Side-chain substitutions in a nanobody against a Bdellovibrio protein

A binder that covers a greasy patch ringed by charges has two chemical demands to reconcile. It must fit nonpolar side chains closely enough to exclude water, while giving a partner to any polar group it buries. The site here posed that problem, with leucine, isoleucine and phenylalanine lying among acidic and basic residues. The target was a TIGR02147 family protein from an unclassified Bdellovibrio, possibly just one domain of it. All structures and binding outcomes below came from computation, not experiment.

Target sequence: MRQPDIFEFLNVHHFLQQMYAYRKFAEKNFSYQMWAEEMGIKDRSYLRQVVMGKRGVNAEMIERFLLNMKLNELEQQYFHILNEYSTTTTNELRDELGKKLIGLIKQKETL

Starting nanobody: DVQLVESGGGLVQPGGSLRLSCAASESFFRDHVSAWYRQGPGEQRELVAVIISPTSTSYADSVKGRFTISRDNAKNMVYLLMSNLRPEDTAVYYCNRHSREPWGQGTQVTVSS

A model of the two together, with the target as the first chain:
Amino acid sequence: MRQPDIFEFLNVHHFLQQMYAYRKFAEKNFSYQMWAEEMGIKDRSYLRQVVMGKRGVNAEMIERFLLNMKLNELEQQYFHILNEYSTTTTNELRDELGKKLIGLIKQKETL
Amino acid sequence: DVQLVESGGGLVQPGGSLRLSCAASESFFRDHVSAWYRQGPGEQRELVAVIISPTSTSYADSVKGRFTISRDNAKNMVYLLMSNLRPEDTAVYYCNRHSREPWGQGTQVTVSS
Repeated sequence: MRQPDIFEFLNVHHFLQQMYAYRKFAEKNFSYQMWAEEMGIKDRSYLRQVVMGKRGVNAEMIERFLLNMKLNELEQQYFHILNEYSTTTTNELRDELGKKLIGLIKQKETL
Repeated sequence: DVQLVESGGGLVQPGGSLRLSCAASESFFRDHVSAWYRQGPGEQRELVAVIISPTSTSYADSVKGRFTISRDNAKNMVYLLMSNLRPEDTAVYYCNRHSREPWGQGTQVTVSS
């Protein structure tokens, strides 16, 4: 199993779930408790609910995930847009966010 | 596990058209970016088209206006409609989520007079 590439995803929670699965595979004792401790989150059940999509990824959680996963600048931009894309219900906003995601994918590919 | 099956390639004259199809196992493309790539003789694999939604697509400059990517989520299928084909479009065409393993066998497109 390889580290998930965020540019493959159209759902932020699915990306987070694959990140958990990857670390579980790569690190013998990895758990939501360890992940919560790394991120400074007291309640591992809250972290799990966010990852599983039962709760949204709010601004504080975005910051904690970005610091923890050490995403590069382009990946961080994609994460922000992907989070909004995952939660929007309006077709017009979803279309605008989709265009931003494609723009970032093109930037990654030109290098 | 995951299997990608590209089809619809063939030999065609310049100016012709082809429709490529990509079948994937289960929900491979659900909640993921879908793309077509191609690899010409002696060349590296290059991105040809990307689709996020019916209104959010992107194309390599060399195929813009001639190629159309689409997908059918219910059938777990991705398509590439190629029009006004040129000899430079000769390549093996691959579908994927975005430039990552696994790769299918691809489908050969040959444009020759």

Numbering runs sequentially along each chain, without an antibody scheme. Each mutant was made from the current lead, the best design to that point, and compared with it.

In the starting model, the nanobody's CDR1 residues D31 and V33 formed backbone hydrogen bonds with target loop residue L10 and neighboring E8. In CDR2, V50 and I52 rested on the target helix carrying I102. In CDR3, R97 formed a salt bridge with target E8, and H98 hydrogen-bonded to target E109.

The first mutant combined V50->N and S56->R in CDR2, which left the nanobody a weaker predicted binder. V50 had nestled against target I102 and I105, whereas asparagine hardly reached them. Arginine kept the serine's contact with target G98, added K99, and engaged D95 through a salt bridge and a hydrogen bond to its backbone. The new polar contacts apparently could not offset the lost nonpolar fit.

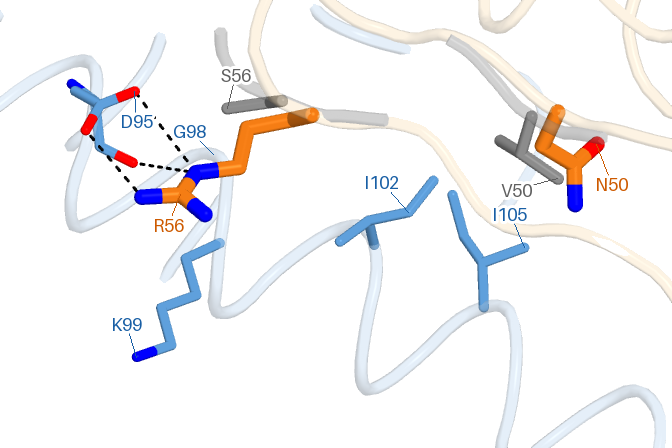
V50->N and S56->R near target D95, G98, K99, I102 and I105, with old side chains gray, new ones orange and target residues blue. Throughout, dashed lines are the polar contacts of just the one model drawn; only those that persist from model to model count as bonds in the text.

The next mutant carried S56->R alone and roughly matched the current lead in predicted binding, so it was not kept. Arginine made the same contacts with target D95, G98 and K99. An exposed salt bridge often gains little, because both partners must give up water. This result also pointed to V50->N as the cause of the previous loss.

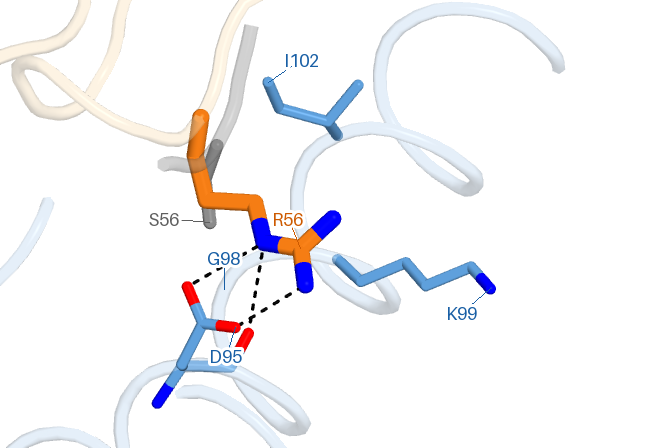
S56->R beside target D95, G98, K99 and I102.

On the next prediction, H32->A in CDR1 with R100->D in CDR3 would make binding much weaker. H32 had lain against target E8 and F9, while R100 only grazed R2, Q3 and D5. The mutant could not be placed reliably on the target. Removing the ring or bringing an acid near target D5 might each have hurt.

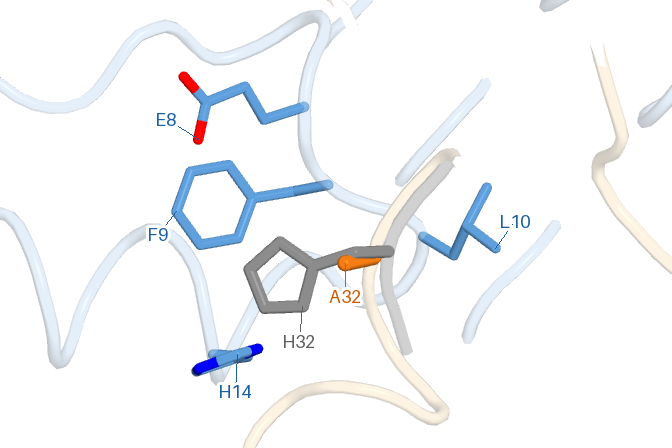
H32->A with target E8, F9, L10 and H14.

T55->L in CDR2 left the nanobody about as good a binder in the model, and was not adopted. Threonine's hydrogen bond to target D95 gave way to simple contact between leucine and the same residue, suggesting that this bond was replaceable.

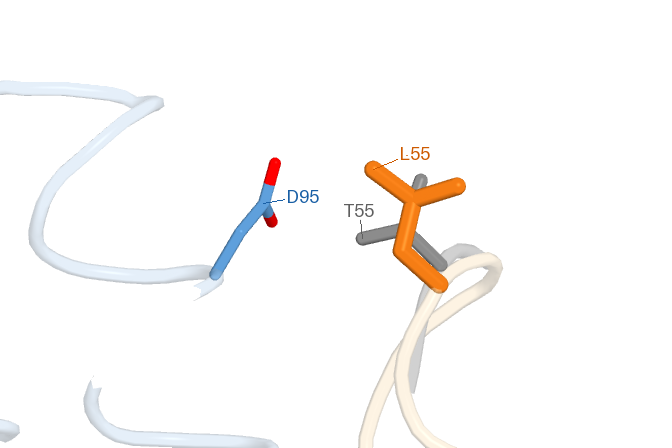
T55->L next to target D95.

A mutant carrying V33->I, I52->F and S58->R fell far below the current lead in predicted binding. V33 had fitted against target E8, L10 and I105, I52 against L10, G98, L101 and I102, and S58 against I102 and K106. No dependable complex emerged. The larger side chains may have crowded the nonpolar patch, or arginine may have repelled target K106.

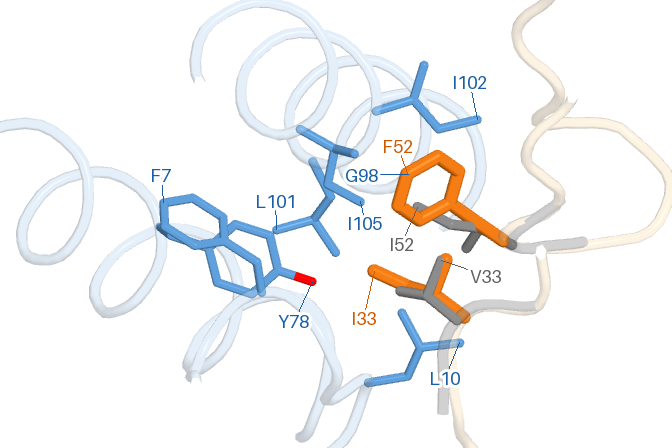
V33->I and I52->F laid onto the earlier design's pose, among target F7, L10, Y78, L101, I102 and I105.

Together, D31->P and V33->Q were predicted to weaken binding greatly. Both original residues had hydrogen-bonded to the target backbone, at L10 and E8 respectively, and the mutant's position on the target was uncertain. Proline restricts the backbone and lacks an amide hydrogen, while glutamine would bring a polar group toward target L10 and I105. Either could have disturbed the pairing.

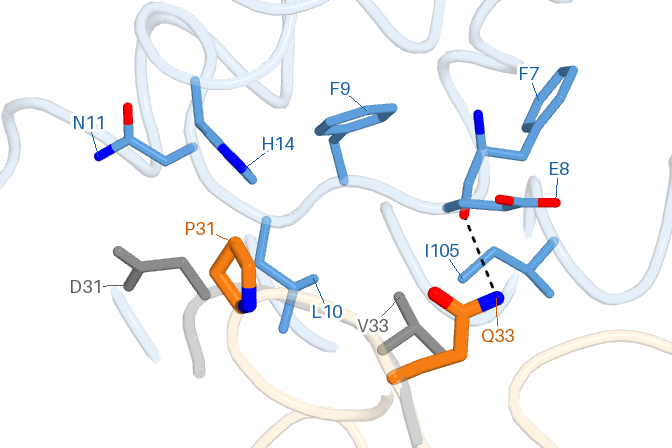
D31->P and V33->Q along target F7 to N11, with H14 and I105.

D31->G, R97->S and E101->D made the nanobody a weaker predicted binder. Glycine kept the backbone bond to target L10 but lost contact with N11. Serine still touched target E8 but could not replace arginine's salt bridge. The binder's D101 gained a backbone hydrogen bond to target R2, and its Y37 bonded to E109. The missing salt bridge was a plausible, though untested, cause.

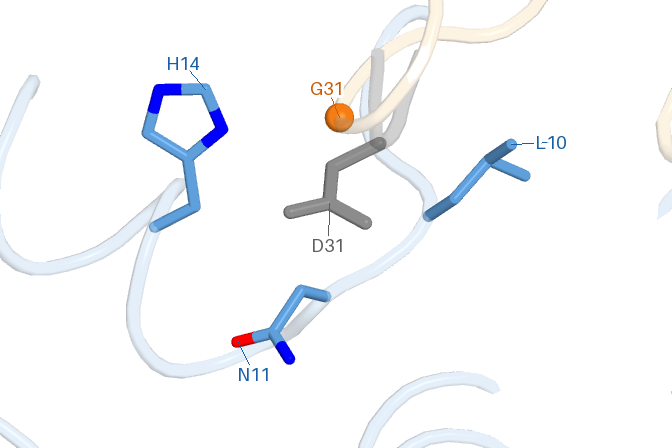
D31->G near target L10, N11 and H14.

The mutant with V33->A, I52->V and S56->R greatly underperformed the current lead in modelled binding, and yielded no trustworthy arrangement. Since S56->R had been neutral alone, suspicion fell on the two shortened side chains. V33 and I52 had both covered target L10, and trimming them probably left the nonpolar patch underfilled.

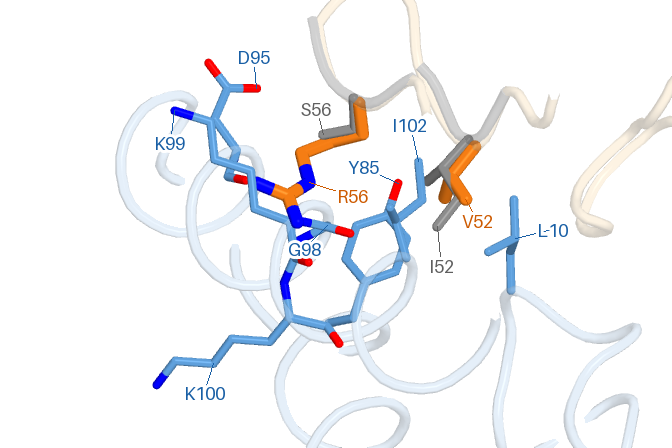
I52->V and S56->R laid onto the earlier design's pose, near target L10, Y85, D95, G98, K99 and I102.

H32->Y was predicted to make binding stronger. Tyrosine preserved histidine's contacts with target E8 and F9 and extended to H14. The binder's F28 also met H14 and its Y37 bonded to E109, although its R97 now lay near the like-charged target R2. The longer aromatic side chain seemed to cover this surface more fully. This mutant became the current lead.

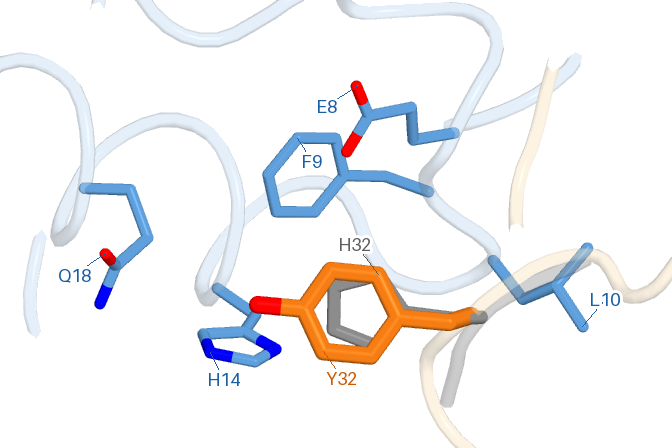
H32->Y with target E8, F9, L10, H14 and Q18.

Y32->V, S58->D and E101->L left the nanobody a much weaker predicted binder. Valine gave up the ring's packing against target E8, F9 and H14, only brushing E8 and L10. Aspartate turned a hydrogen bond with target K106 into a salt bridge, while leucine lost a backbone bond to R2. The binder's H98 also left target F7. Loss of the ring was a likely contributor.

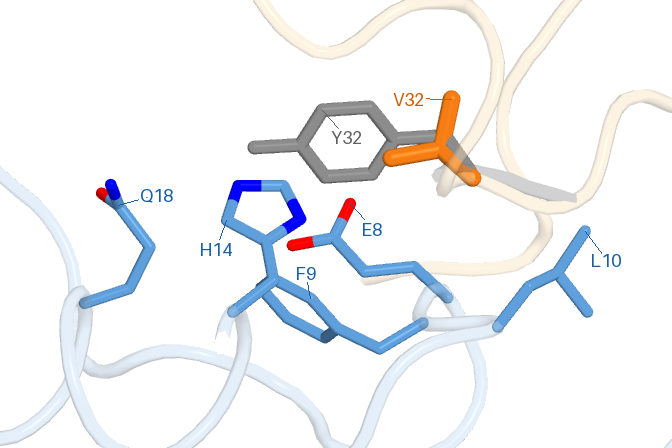
Y32->V facing target E8, F9, L10, H14 and Q18.

A mutant bearing D31->N and R100->G outperformed the current lead in predicted binding and took its place. Asparagine retained the backbone bond to target L10 and contact with H14, while the hydrogen bond to H14 passed to the binder's Y32. Position 100 made little contact before or after. The binder's S56 and H98 gained bonds to the target backbone at K99 and F7, but its F28, Y37 and T55 lost contacts. These exchanges did not clearly explain the gain or credit either substitution.

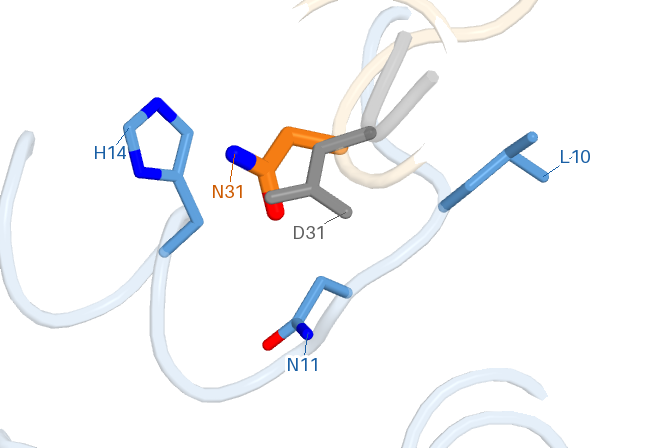
D31->N beside target L10, N11 and H14.

By the next calculation, S99->D in CDR3 would make binding far weaker. Serine had hydrogen-bonded to target K108. Aspartate formed a salt bridge there and kept the backbone bond to R2, but it also sat close to target D5 and E109. Repulsion from those acids probably outweighed the new ion pair. The binder's Y32 lost its hold on target H14 as well.

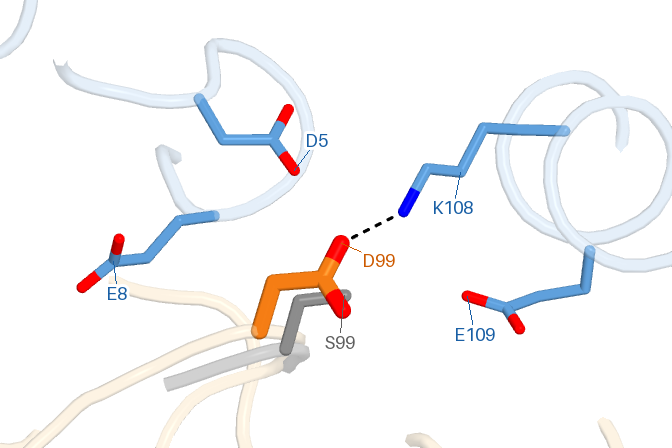
S99->D among target D5, E8, K108 and E109.

N31->G, S56->V and S58->W left the nanobody a stronger predicted binder, and all were carried forward. Glycine lost contact with target H14 but kept the backbone bond to L10. Valine traded serine's bond to the target K99 backbone for packing across D95, G98 and K99. Tryptophan met target I102 and K106, as serine had, with a much broader surface. The binder's T55 regained its bond to D95, and its H98 exchanged the F7 bond for contact with E8. Better nonpolar coverage of the helix may explain the gain, though no substitution was isolated.

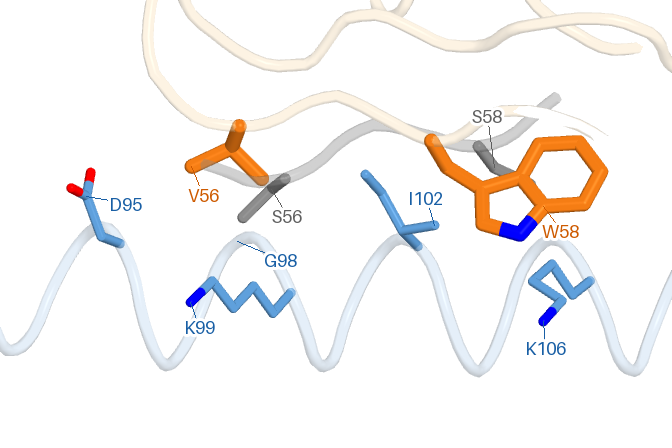
S56->V and S58->W against target D95, G98, K99, I102 and K106.

With G31->H, Y32->I and R97->N, the nanobody trailed the current lead by a wide margin in predicted binding. Histidine added contacts with target N11 and H14. Isoleucine still touched target F9 and H14, but lost E8 and the hydrogen bond to H14. Asparagine reduced the E8 salt bridge to a hydrogen bond. Fresh contacts from the binder's F28 and S99 apparently could not make up for the ring and the charge.

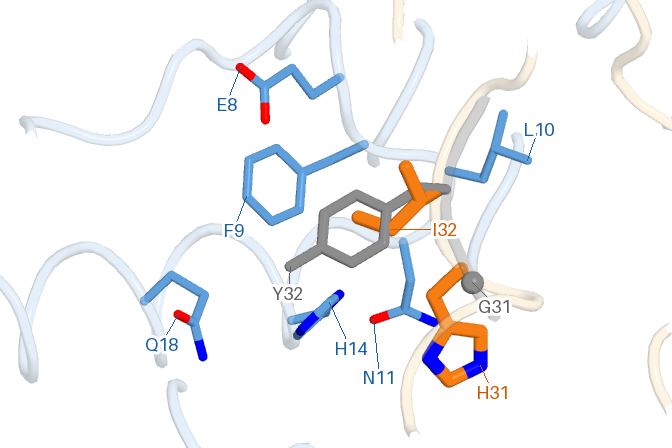
G31->H and Y32->I near target E8, F9, L10, N11 and H14.

Y32->R, S53->Q and G100->F were together expected to make binding much weaker. Arginine stayed against target E8 and F9 and formed a salt bridge with E8, but abandoned H14. Glutamine reached target Y85, R94 and D95, where serine had scarcely touched D95. Phenylalanine, like glycine, only skimmed the target. Once more, a large loss accompanied the removal of tyrosine, though it was not the only change.

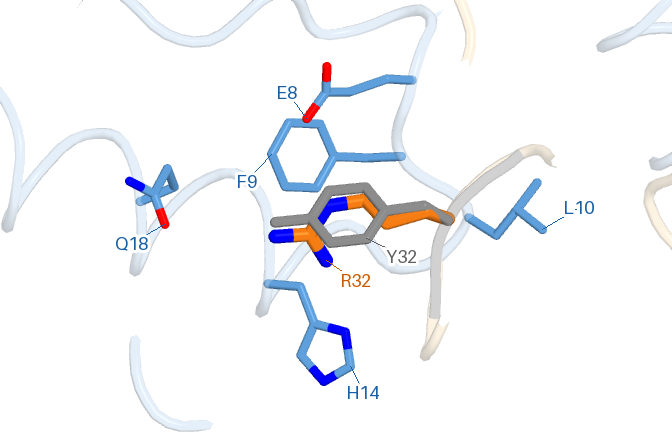
Y32->R with target E8, F9, L10, H14 and Q18.

Y32->W with S99->R left the nanobody a far weaker binder in the model. Tryptophan kept target E8 and F9 and reached Q18, but lost H14. Arginine gave up serine's hydrogen bond to target D5, gaining a backbone bond to R2 and a salt bridge with E109 while approaching the like-charged K108. This mirrored S99->D, suggesting that either charge meets a repelling neighbor here, although tryptophan could also have been responsible.

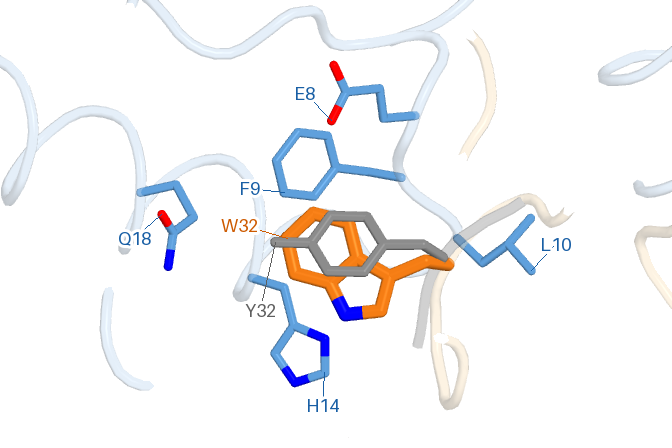
Y32->W near target E8, F9, L10, H14 and Q18.

The mutant carrying V56->K performed far below the current lead in predicted binding. Valine had lain across target D95, G98 and K99, whereas the lysine mutant had no reliable placement. Charge alone was a poor explanation, since arginine had been tolerated here in the starting design. Losing valine's compact fit may have mattered, but the contacts left the size of the drop unexplained.

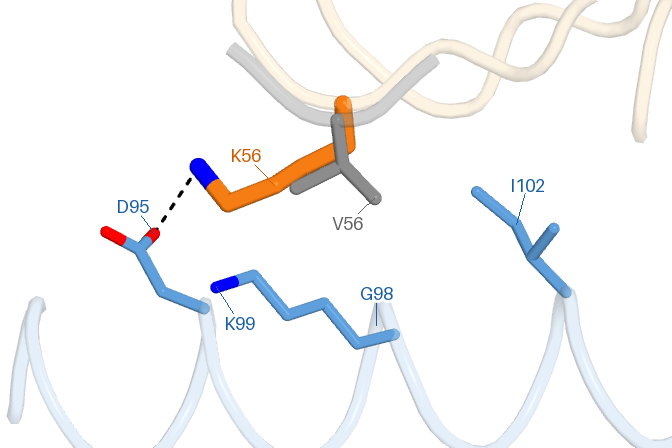
V56->K by target D95, G98, K99 and I102.

Taken alone, S53->Q was predicted to make binding weaker. Serine had made only glancing contact with target D95. Glutamine hydrogen-bonded to target Y85 and leaned on Y85 and R94, while the binder's I52 gained contact with G98. These added contacts did not account for the loss.

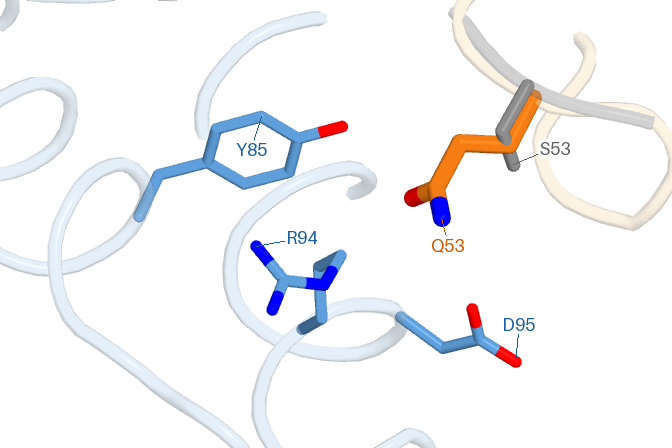
S53->Q beside target Y85, R94 and D95.

The best design overall therefore carried D31->G, H32->Y, S56->V, S58->W and R100->G relative to the start. Its predicted binding was far better than the starting nanobody's, and its interface was modelled with confidence.

Final nanobody: DVQLVESGGGLVQPGGSLRLSCAASESFFRGYVSAWYRQGPGEQRELVAVIISPTVTWYADSVKGRFTISRDNAKNMVYLLMSNLRPEDTAVYYCNRHSGEPWGQGTQVTVSS

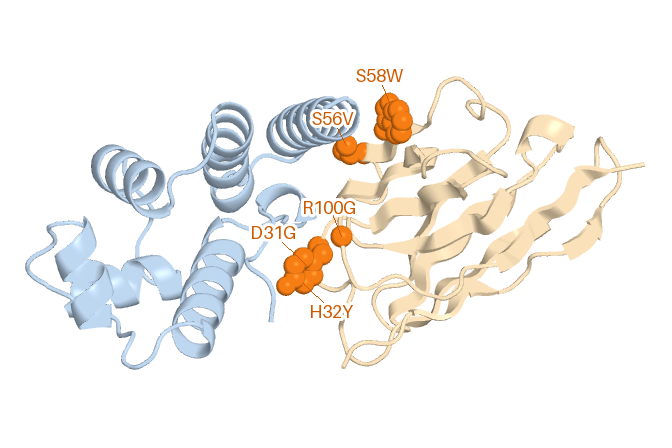
The whole final complex, with the target pale blue, the nanobody pale orange and side chains that differ from the start as orange spheres.

For this target, the predictions favored a close nonpolar fit supported by backbone pairing. Binder positions 31 and 33 supplied the bonds to target L10 and E8, and position 31 needed no side chain to do so. Tyrosine was preferred at 32, where it spanned target E8, F9 and H14. Medium aliphatic side chains at V33, V50 and I52 covered target L10, I102 and I105, while V56 and W58, introduced together, extended coverage along the helix. In CDR3, the favored design kept R97 paired with target E8, H98 against F7, I105 and E109, and a small neutral serine at 99.

The predictions argued against a polar residue at 50, glutamine at 53, lysine at 56 and aspartate at 99. With less certainty, because substitutions came in groups, they also disfavored resizing V33 and I52, replacing Y32 or R97, and placing arginine at 99. On this mixed surface, an extra salt bridge or hydrogen bond was not enough by itself to improve predicted binding.